How does a binder grip a surface that is both greasy and charged? This site on IrtA, an iron import ATP-binding/permease protein from Actinomyces, sets a hydrophobic patch beside arginine-rich helices, with exposed backbone in the nearby loops. Nothing here is measured: structures and binding effects alike are computational predictions.

The target sequence: MGRGFQGAVLKMLRAPEHELAIIKAREAPPYTELTVQCPSLLGPGTNLPPTSWVRMWIPEGGREHQRAYTLTCLDREAATAQILVLHHDPAGPASRWALRAEPGSSVSVQLLGGTSYRTPADGDRMLLVGDLASAPAIAEAVEAAPPGCTVEVVMLAHADDWLPRASRPHRMSLVDPEAAEAVVLEEVDGAIGATARGGAPDWTWVALEMRLNRAVRRHLVSSGLERRSIQHQAYWVRGRAMGTTSSASSPR

The starting nanobody, numbered sequentially rather than by an antibody scheme: EVQLVESGGGLVQPGGSLRLSCAASGFPFAQSNMSWVRQAPGKGLEWVATILAINGAADYVDSVQGRFTISRDNAKKSLYLQMNSLRAEDTAVYYCARDDDNYDDVEERFKKRGQGTLVTVSS

The predicted pose of the binder on its target:
């Protein structure tokens, strides 16, 4: 993937940095929504399939912190996108930075990769499983789904959480974010039943906390889904360090 | 082709510290979840720690939590394991691995790993 950038021929070359100009910041708890512009990254020349993310370099206290964020609501003509910064307690550098972000400021990013996303075929029975951290990616995947697809989402979130939503029809089932693994798997089984008329989902996306992500994936395979039909990406680790710092614990 | 080269192992007394390093090439390091795994003499592979590509969050096996710190430097394509308060049971060959989370079986999950570096903790 280091060689996937245009013009890079040496394996020692780093991905280019881009400057995202902040043109609007809006509070949408539990997120801050940033509208950003960057012709070099968000214009038509860069491959940005649904669920694409950037590595953001957050300055604080004379240091730079790395955090990954999903690009949403891409407008390739205007070269704009949105980034949803999820807030946690205790707040981290990115949360503090996003709360103070103003139009006219900028932040450095690198396009370092995508997820395992594969374009659904029209008519696919789609199942997506995620939480507040992956909700932006899920919304992008659902929005991009061909019109003949059926879409079931299992979302670990509270009923009063604001969530980015796709405009196309889909069904969303909420699960308590603190639910035991067995409860999550039961809800996944329910969603499998809702997508299948005698069969398994054709296209599945799982984007959760690391240990739960693997548990859901294992469960889907044992339920008969083909491994290649299951796309997955762990988005965070419960009770462990967040971001690139080695000693910070995740709030949950 | 995936290449992973571990270094920094050695003999250390209980309570001591070591820092392991891993040089990676031949795959998109910055986009890959990375792990340290170990194999004690006569034992199977044991997962030690994982660091996520997406945000650098890390998780550890319970026996090393609070003593070991995994970190990465994407610019240098390097993975690290800082090991503090070492114990005799930490004696093992330590491997740097690209984490293939498509698999639950440790041999398949960590199939892409280096030759290892020996850590011996002995009084």
């Amino acid at each position: 993937m280091g060689r996937g950038f245009q013009g890079a021929v040496l394996k020692m070359l780093r991905a280019p940095e881009h400057e995202l100009a902040i043109i609007k910041a809006r509070e949408a708890p539990p997120y801050t929504e940033l509208t950003v512009q960057c012709p070099s990254l968000l214009g038509p020349g860069t491959n940005l399939p649904p669920t694409s993310w950037v590595r953001m370099w957050i300055p604080e206290g004379g240091r730079e912190h790395q955090r990954a964020y999903t690009l949403t609501c891409l407008d390739r003509e205007a070269a704009t996108a949105q980034i949803l910064v999820l807030h946690h307690d205790p707040a981290g550098p990115a949360s503090r930075w996003a709360l103070r972000a103003e139009p006219g400021s900028s932040v450095s990013v690198q396009l370092l990769g995508g997820t395992s996303y594969r374009t659904p075929a029209d008519g696919d029975r789609m199942l997506l499983v995620g939480d507040l951290a992956s909700a932006p990616a899920i919304a992008e995947a659902v929005e991009a789904a061909p019109p003949g697809c059926t879409v079931e989402v299992v979302m670990l979130a509270h009923a009063d959480d604001w969530l980015p939503r796709a405009s196309r029809p889909h069904r969303m089932s909420l699960v308590d974010p603190e639910a035991a693994e067995a409860v999550v798997l039961e809800e996944v089984d329910g969603a499998i039943g809702a997508t299948a008329r005698g069969g398994a989902p054709d296209w599945t996306w799982v984007a959760l906390e690391m240990r739960l992500n693997r548990a859901v994936r294992r469960h889907l395979v044992s339920s008969g889904l083909e491994r290649r039909s299951i796309q997955h990406q762990a988005y965070w680790v419960r009770g462990r360090a967040m971001g690139t710092t080695s000693s910070a614990s995740s709030p949950r | 082709e995936v290449q992973l080269v571990e270094s920094g192992g050695g003999l250390v007394q209980p309570g001591g510290s070591l820092r392991l390093s891993c040089a990676a090439s031949g795959f998109p390091f910055a986009q890959s979840n990375m792990s340290w795994v170990r194999q004690a003499p006569g034992k199977g592979l044991e997962w030690v720690a994982t660091i996520l590509a997406i945000n650098g969050a890390a998780d550890y096996v319970d026996s090393v939590q609070g003593r070991f710190t995994i970190s990465r430097d994407n610019a240098k394509k390097s993975l690290y394991l800082q090991m503090n308060s070492l114990r005799a049971e930490d004696t093992a060959v330590y491997y740097c691995a690209r984490d293939d989370d498509n698999y639950d079986d440790v041999e398949e999950r960590f199939k892409k790993r280096g030759q290892g570096t020996l850590v011996t903790v002995s009084s």

The binder's CDR2 loop lies across target Met210 and Ala234 to Val237. CDR3 faces target Arg214, Arg217 and Arg218, while CDR1 meets target Leu112. Each mutant is built on the current lead, initially this nanobody, and compared with it.

With Asn33→Val/Asp59→Ile, affinity is predicted to fall sharply. Isoleucine keeps the aspartate's contact with target Met210 and Val237 but loses its salt bridges to target Arg211 and Arg240, and the binder shifts. Position 33 has no stable contact either way, so the lost charge is the likelier cause, though it is not isolated.

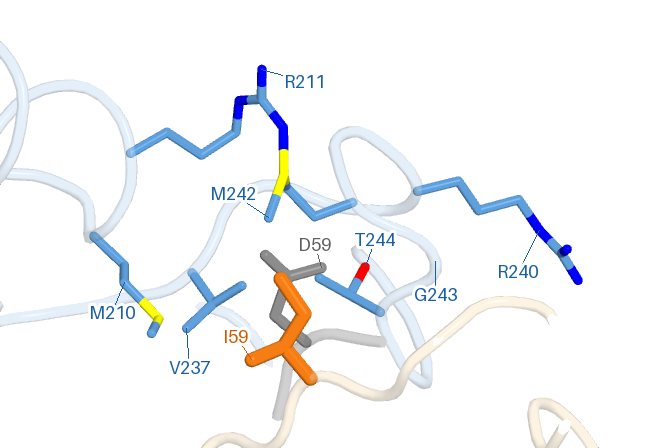
Asp59→Ile, with the old side chain gray, the new one orange, and target residues including Arg211 and Arg240 blue. The close-ups each come from a single predicted structure, whose polar contacts are dashed; the text counts only contacts that most of the models share.

The prediction for Asp101→Thr/Asn102→Leu/Asp104→Glu is that binding is far down. In the current lead, these positions touch target His232, hydrogen-bond to target Arg217 and Arg227, and pair with target Arg218. The mutant cannot be placed reliably, so which change matters is unknown.

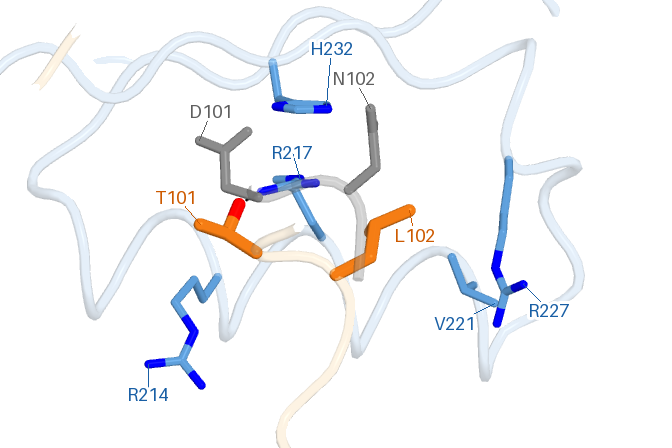
Asn102→Leu and Asp101→Thr near target Arg217, Arg227 and His232.

The mutant Asn55→His/Asp59→Gly/Arg109→Lys has much lower computed affinity than the current lead. Binder Asn55 normally hydrogen-bonds to the backbone of target Tyr235, and binder Arg109 rests against target Arg214. No dependable structure shows what replaces these contacts, although glycine cannot supply the salt bridges of Asp59.

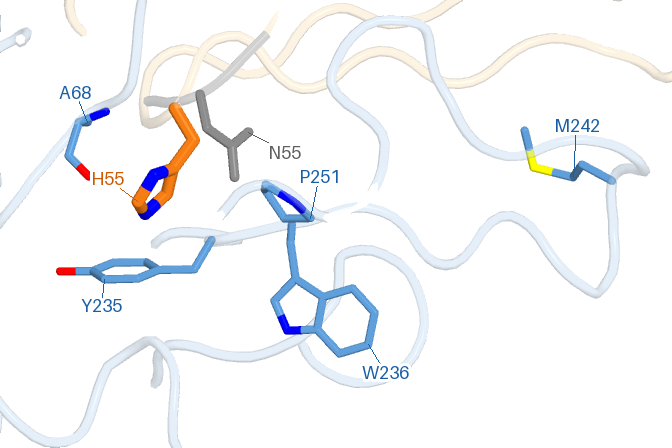
Asn55→His near target Ala68, Tyr235 and Trp236.

Once Pro28→Asp/Gln31→His/Asn102→Asp is introduced, the nanobody is predicted to bind more tightly, and it becomes the current lead. Like the asparagine, Asp102 hydrogen-bonds to target His232 and, through its backbone, to target Arg217 and Arg227. Its added charge plausibly suits those arginines. Binder His31 keeps the hydrogen bond to the backbone of target Leu112, and position 28 has no lasting contact. The pose also moves, and no single mutation can take the credit.

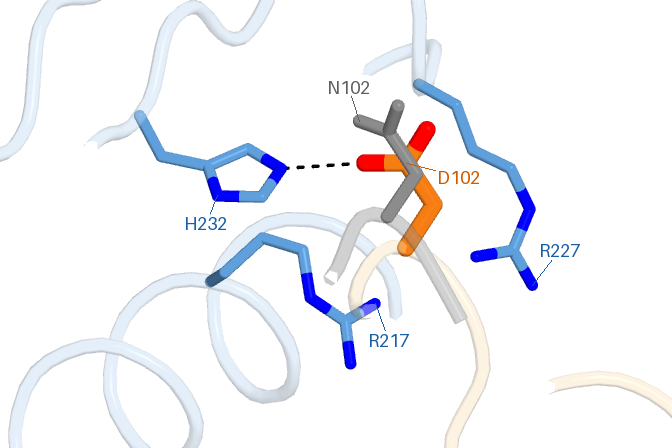
Asn102→Asp with target Arg217, Arg227 and His232.

With Asp28→Tyr/Ala30→Ser/Ala57→Tyr, affinity is expected to decrease. Where Ala57 touches target Val237, the tyrosine also reaches target Trp236 and Ser249. Binder Ser30 only grazes target Arg55, and position 28 stays unengaged. The extra contact does not explain the loss, though the binder does settle differently.

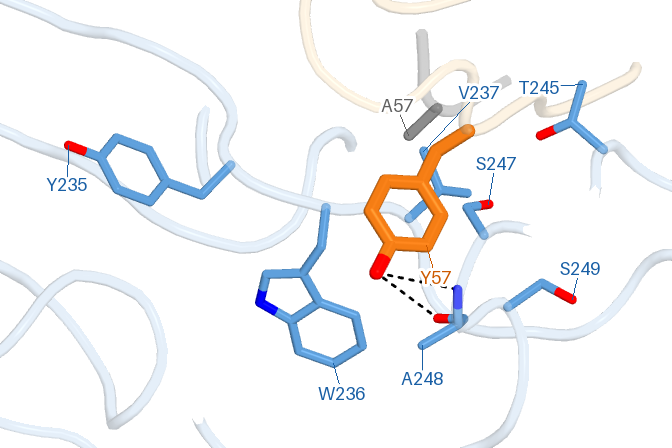
Ala57→Tyr beside target Trp236, Val237 and Ser249.

For Asn55→His alone, the call is that predicted binding goes down. The ring lies against target Ala68 and Tyr235, but the asparagine's hydrogen bond to the Tyr235 backbone disappears. Added packing seems a poor substitute for a well-placed polar partner.

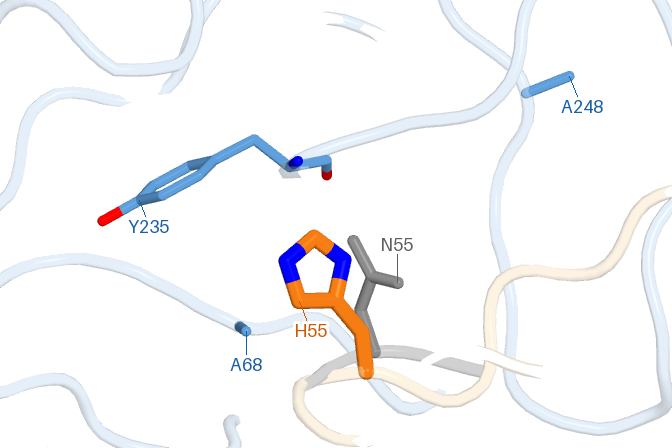
Asn55→His with target Ala68 and Tyr235.

Against the current lead, Leu52→Phe/Asp59→Tyr/Asp102→Trp has far lower modelled affinity. Large aromatics replace a leucine touching target Ala234, an aspartate paired with target Arg211 and another bonded to target His232. Crowding and lost charge are both plausible, but there is no trustworthy pose to check.

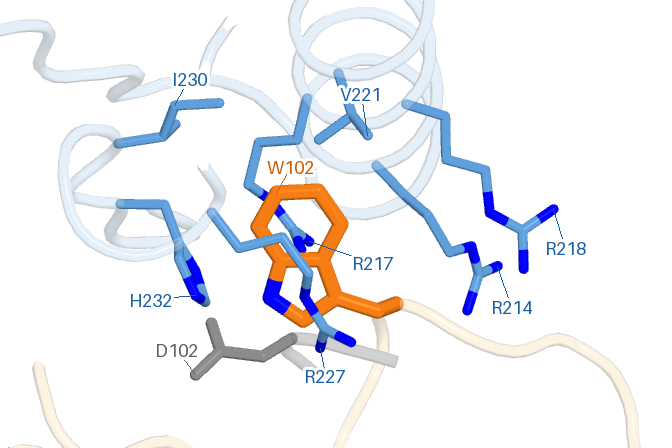
Asp102→Trp near target Arg217, Arg227 and His232.

Once Gly56→Leu/Ala58→Ser/Asp104→Ser is in place, the nanobody is predicted to be a much weaker binder. In the current lead, Asp104 forms salt bridges with target Arg214, Arg217 and Arg218, whereas serine merely touches Arg218. Binder Leu56 gains contact with target Arg55 and Gln66, and position 58 stays marginal. The missing carboxylate is a likely cause, although replacing a flexible glycine could also strain CDR2.

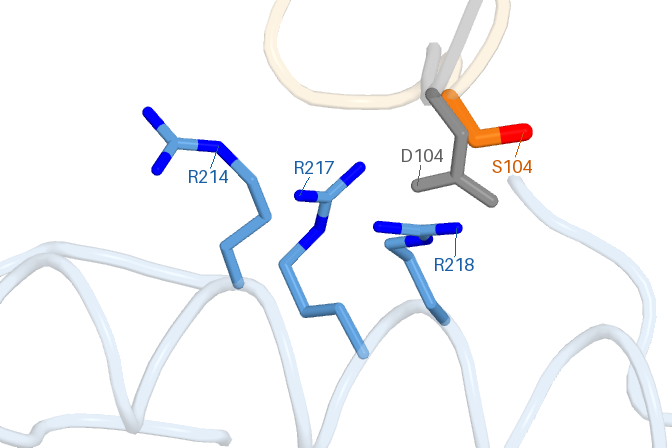
Asp104→Ser with target Arg214, Arg217 and Arg218.

With Asp28→Pro/His31→Lys, computed affinity drops. Lysine leans on target Gly113 but lacks the histidine's hydrogen bond to the backbone of target Leu112. Position 28 shows no steady contact in either form. Both mutations make the binder more positive, which may be unwelcome at an arginine-rich site.

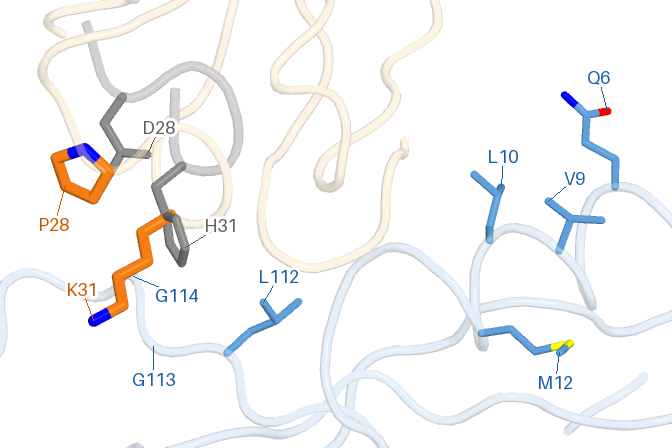
His31→Lys and Asp28→Pro, with target Leu112, Gly113 and Gly114.

The prediction for Ala57→Asp is that binding is up, and this mutant becomes the current lead. Aspartate keeps the alanine's contact with target Val237 and adds a hydrogen bond to its backbone. Nearby, binder Asp59 regains its salt bridge to target Arg240. A short hydrogen-bond acceptor seems to offer something that the bulk of the earlier tyrosine does not.

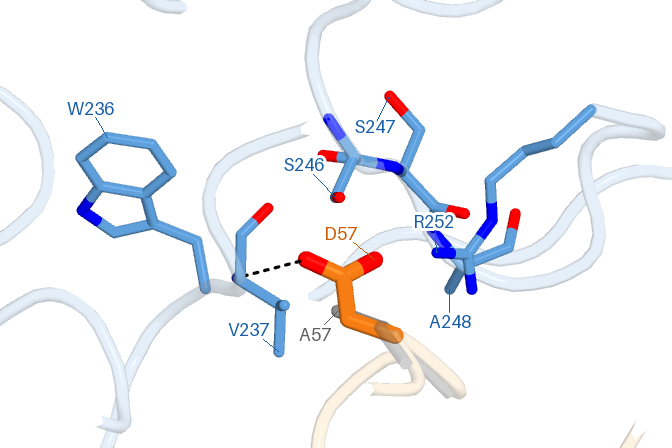
Ala57→Asp beside target Trp236 and Val237.

The mutant Leu52→Ile/Asp104→Glu has lower predicted affinity than the current lead. Leucine touches target Ala234, Trp236 and Val237, and isoleucine adds target Met210 and Tyr235. Glutamate, however, keeps only the salt bridge to target Arg218, losing those to Arg214 and Arg217. Its charge is unchanged, which suggests that side-chain length matters at position 104.

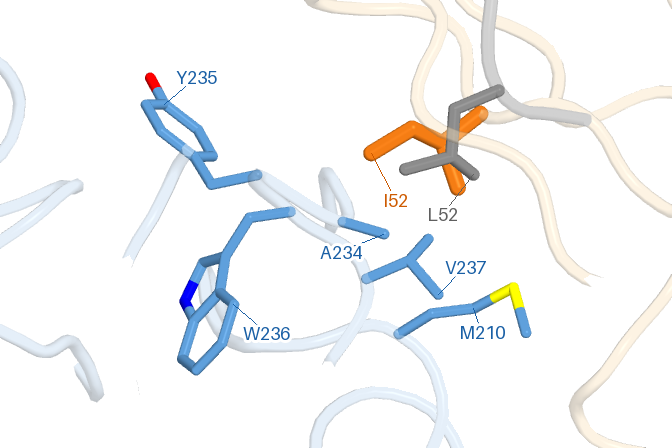
Leu52→Ile with target Met210 and Ala234 to Val237.

Once Leu52→Ile/Arg109→Ser is introduced, modelled binding becomes far weaker. Isoleucine again reaches target Met210, but serine gives up the arginine's contact with target Arg214. The binder moves, and its Asp59 and Asp62 lose their salt bridges to target Arg240. Arginines can stack despite their like charges, and this pair may help set the binder's orientation.

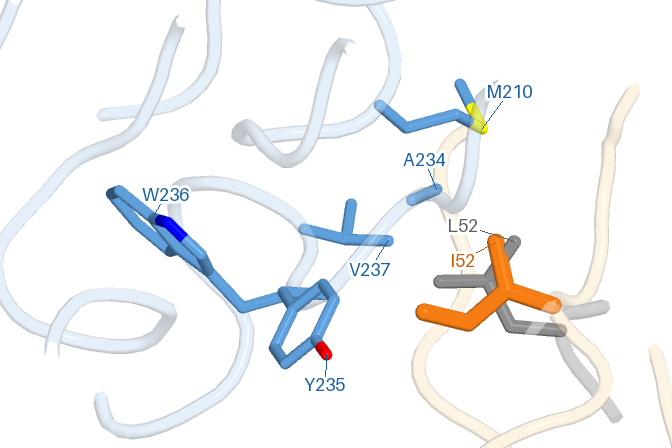
Leu52→Ile near target Met210, Trp236 and Val237.

With Asn55→Tyr/Tyr103→Phe/Arg109→His, affinity is expected to decrease steeply. Binder Tyr55 touches target Tyr235 without the asparagine's hydrogen bond. Binder Tyr103 rests on target Arg227 and makes a backbone hydrogen bond to target Arg214, while phenylalanine only brushes Arg214. Position 109 loses its hold on that same arginine. Any of these losses could contribute.

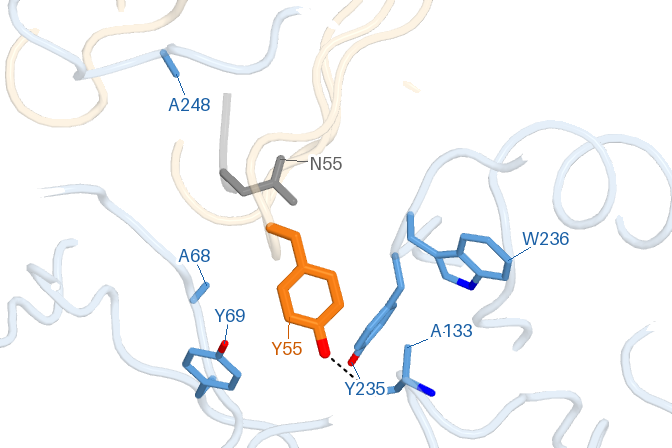
Asn55→Tyr near target Ala68, Tyr235 and Trp236.

For His31→Ala/Leu52→Ile, the call is that predicted binding goes up, making this the current lead. Alanine trades the hydrogen bond to target Leu112 for contact with target Gly113, and neighbouring binder Ala30 settles against Leu112. Isoleucine again extends its contacts to target Met210 and Tyr235. Neither mutation is tested alone, but the result suggests that the earlier Ile52 mutants suffer from their changes at positions 104 and 109.

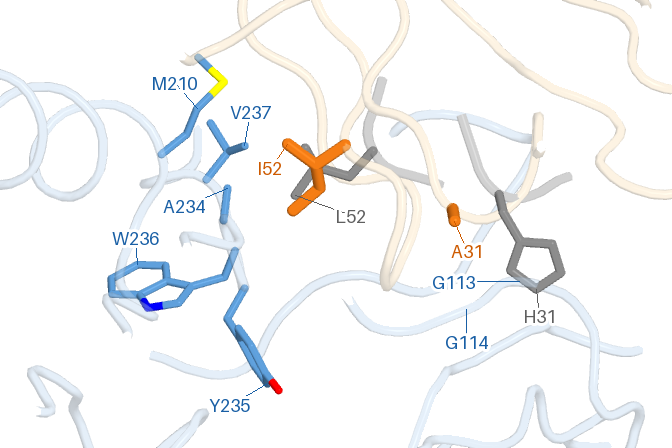
Leu52→Ile and His31→Ala, with target Gly113, Met210 and Tyr235.

That mutant is the best design overall, predicted to bind far better than the start. It carries Pro28→Asp/Gln31→Ala/Leu52→Ile/Ala57→Asp/Asn102→Asp, and its interface is modelled with confidence.

Its sequence: EVQLVESGGGLVQPGGSLRLSCAASGFDFAASNMSWVRQAPGKGLEWVATIIAINGDADYVDSVQGRFTISRDNAKKSLYLQMNSLRAEDTAVYYCARDDDDYDDVEERFKKRGQGTLVTVSS

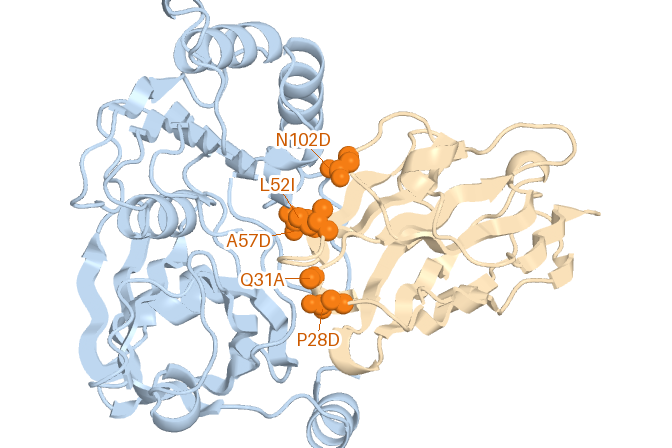
The final complex, with the target pale blue, the binder pale orange and side chains that differ from the start as orange spheres.

The predictions favor a binder with a compact hydrophobic centre flanked by short polar side chains. In CDR2, that means aliphatic residues at 52 and 54 against the target's hydrophobic patch, with Asn55 and Asp57 hydrogen-bonding to the target backbone. Facing the arginines, they favor aspartates: at 59 for target Arg211, at 62 for target Arg240, and at 101, 102 and 104 for the cluster around target Arg217. Binder Tyr103 and Arg109 appear worth keeping against target Arg214, while a small residue suffices at 31.

They argue against putting a ring in place of Asn55. With less certainty, because these mutations come in combinations, they also argue against removing the acids at 59 and 104, lengthening Asp104, placing a bulky hydrophobic residue at 102, or replacing Arg109 just because it sits beside another positive charge.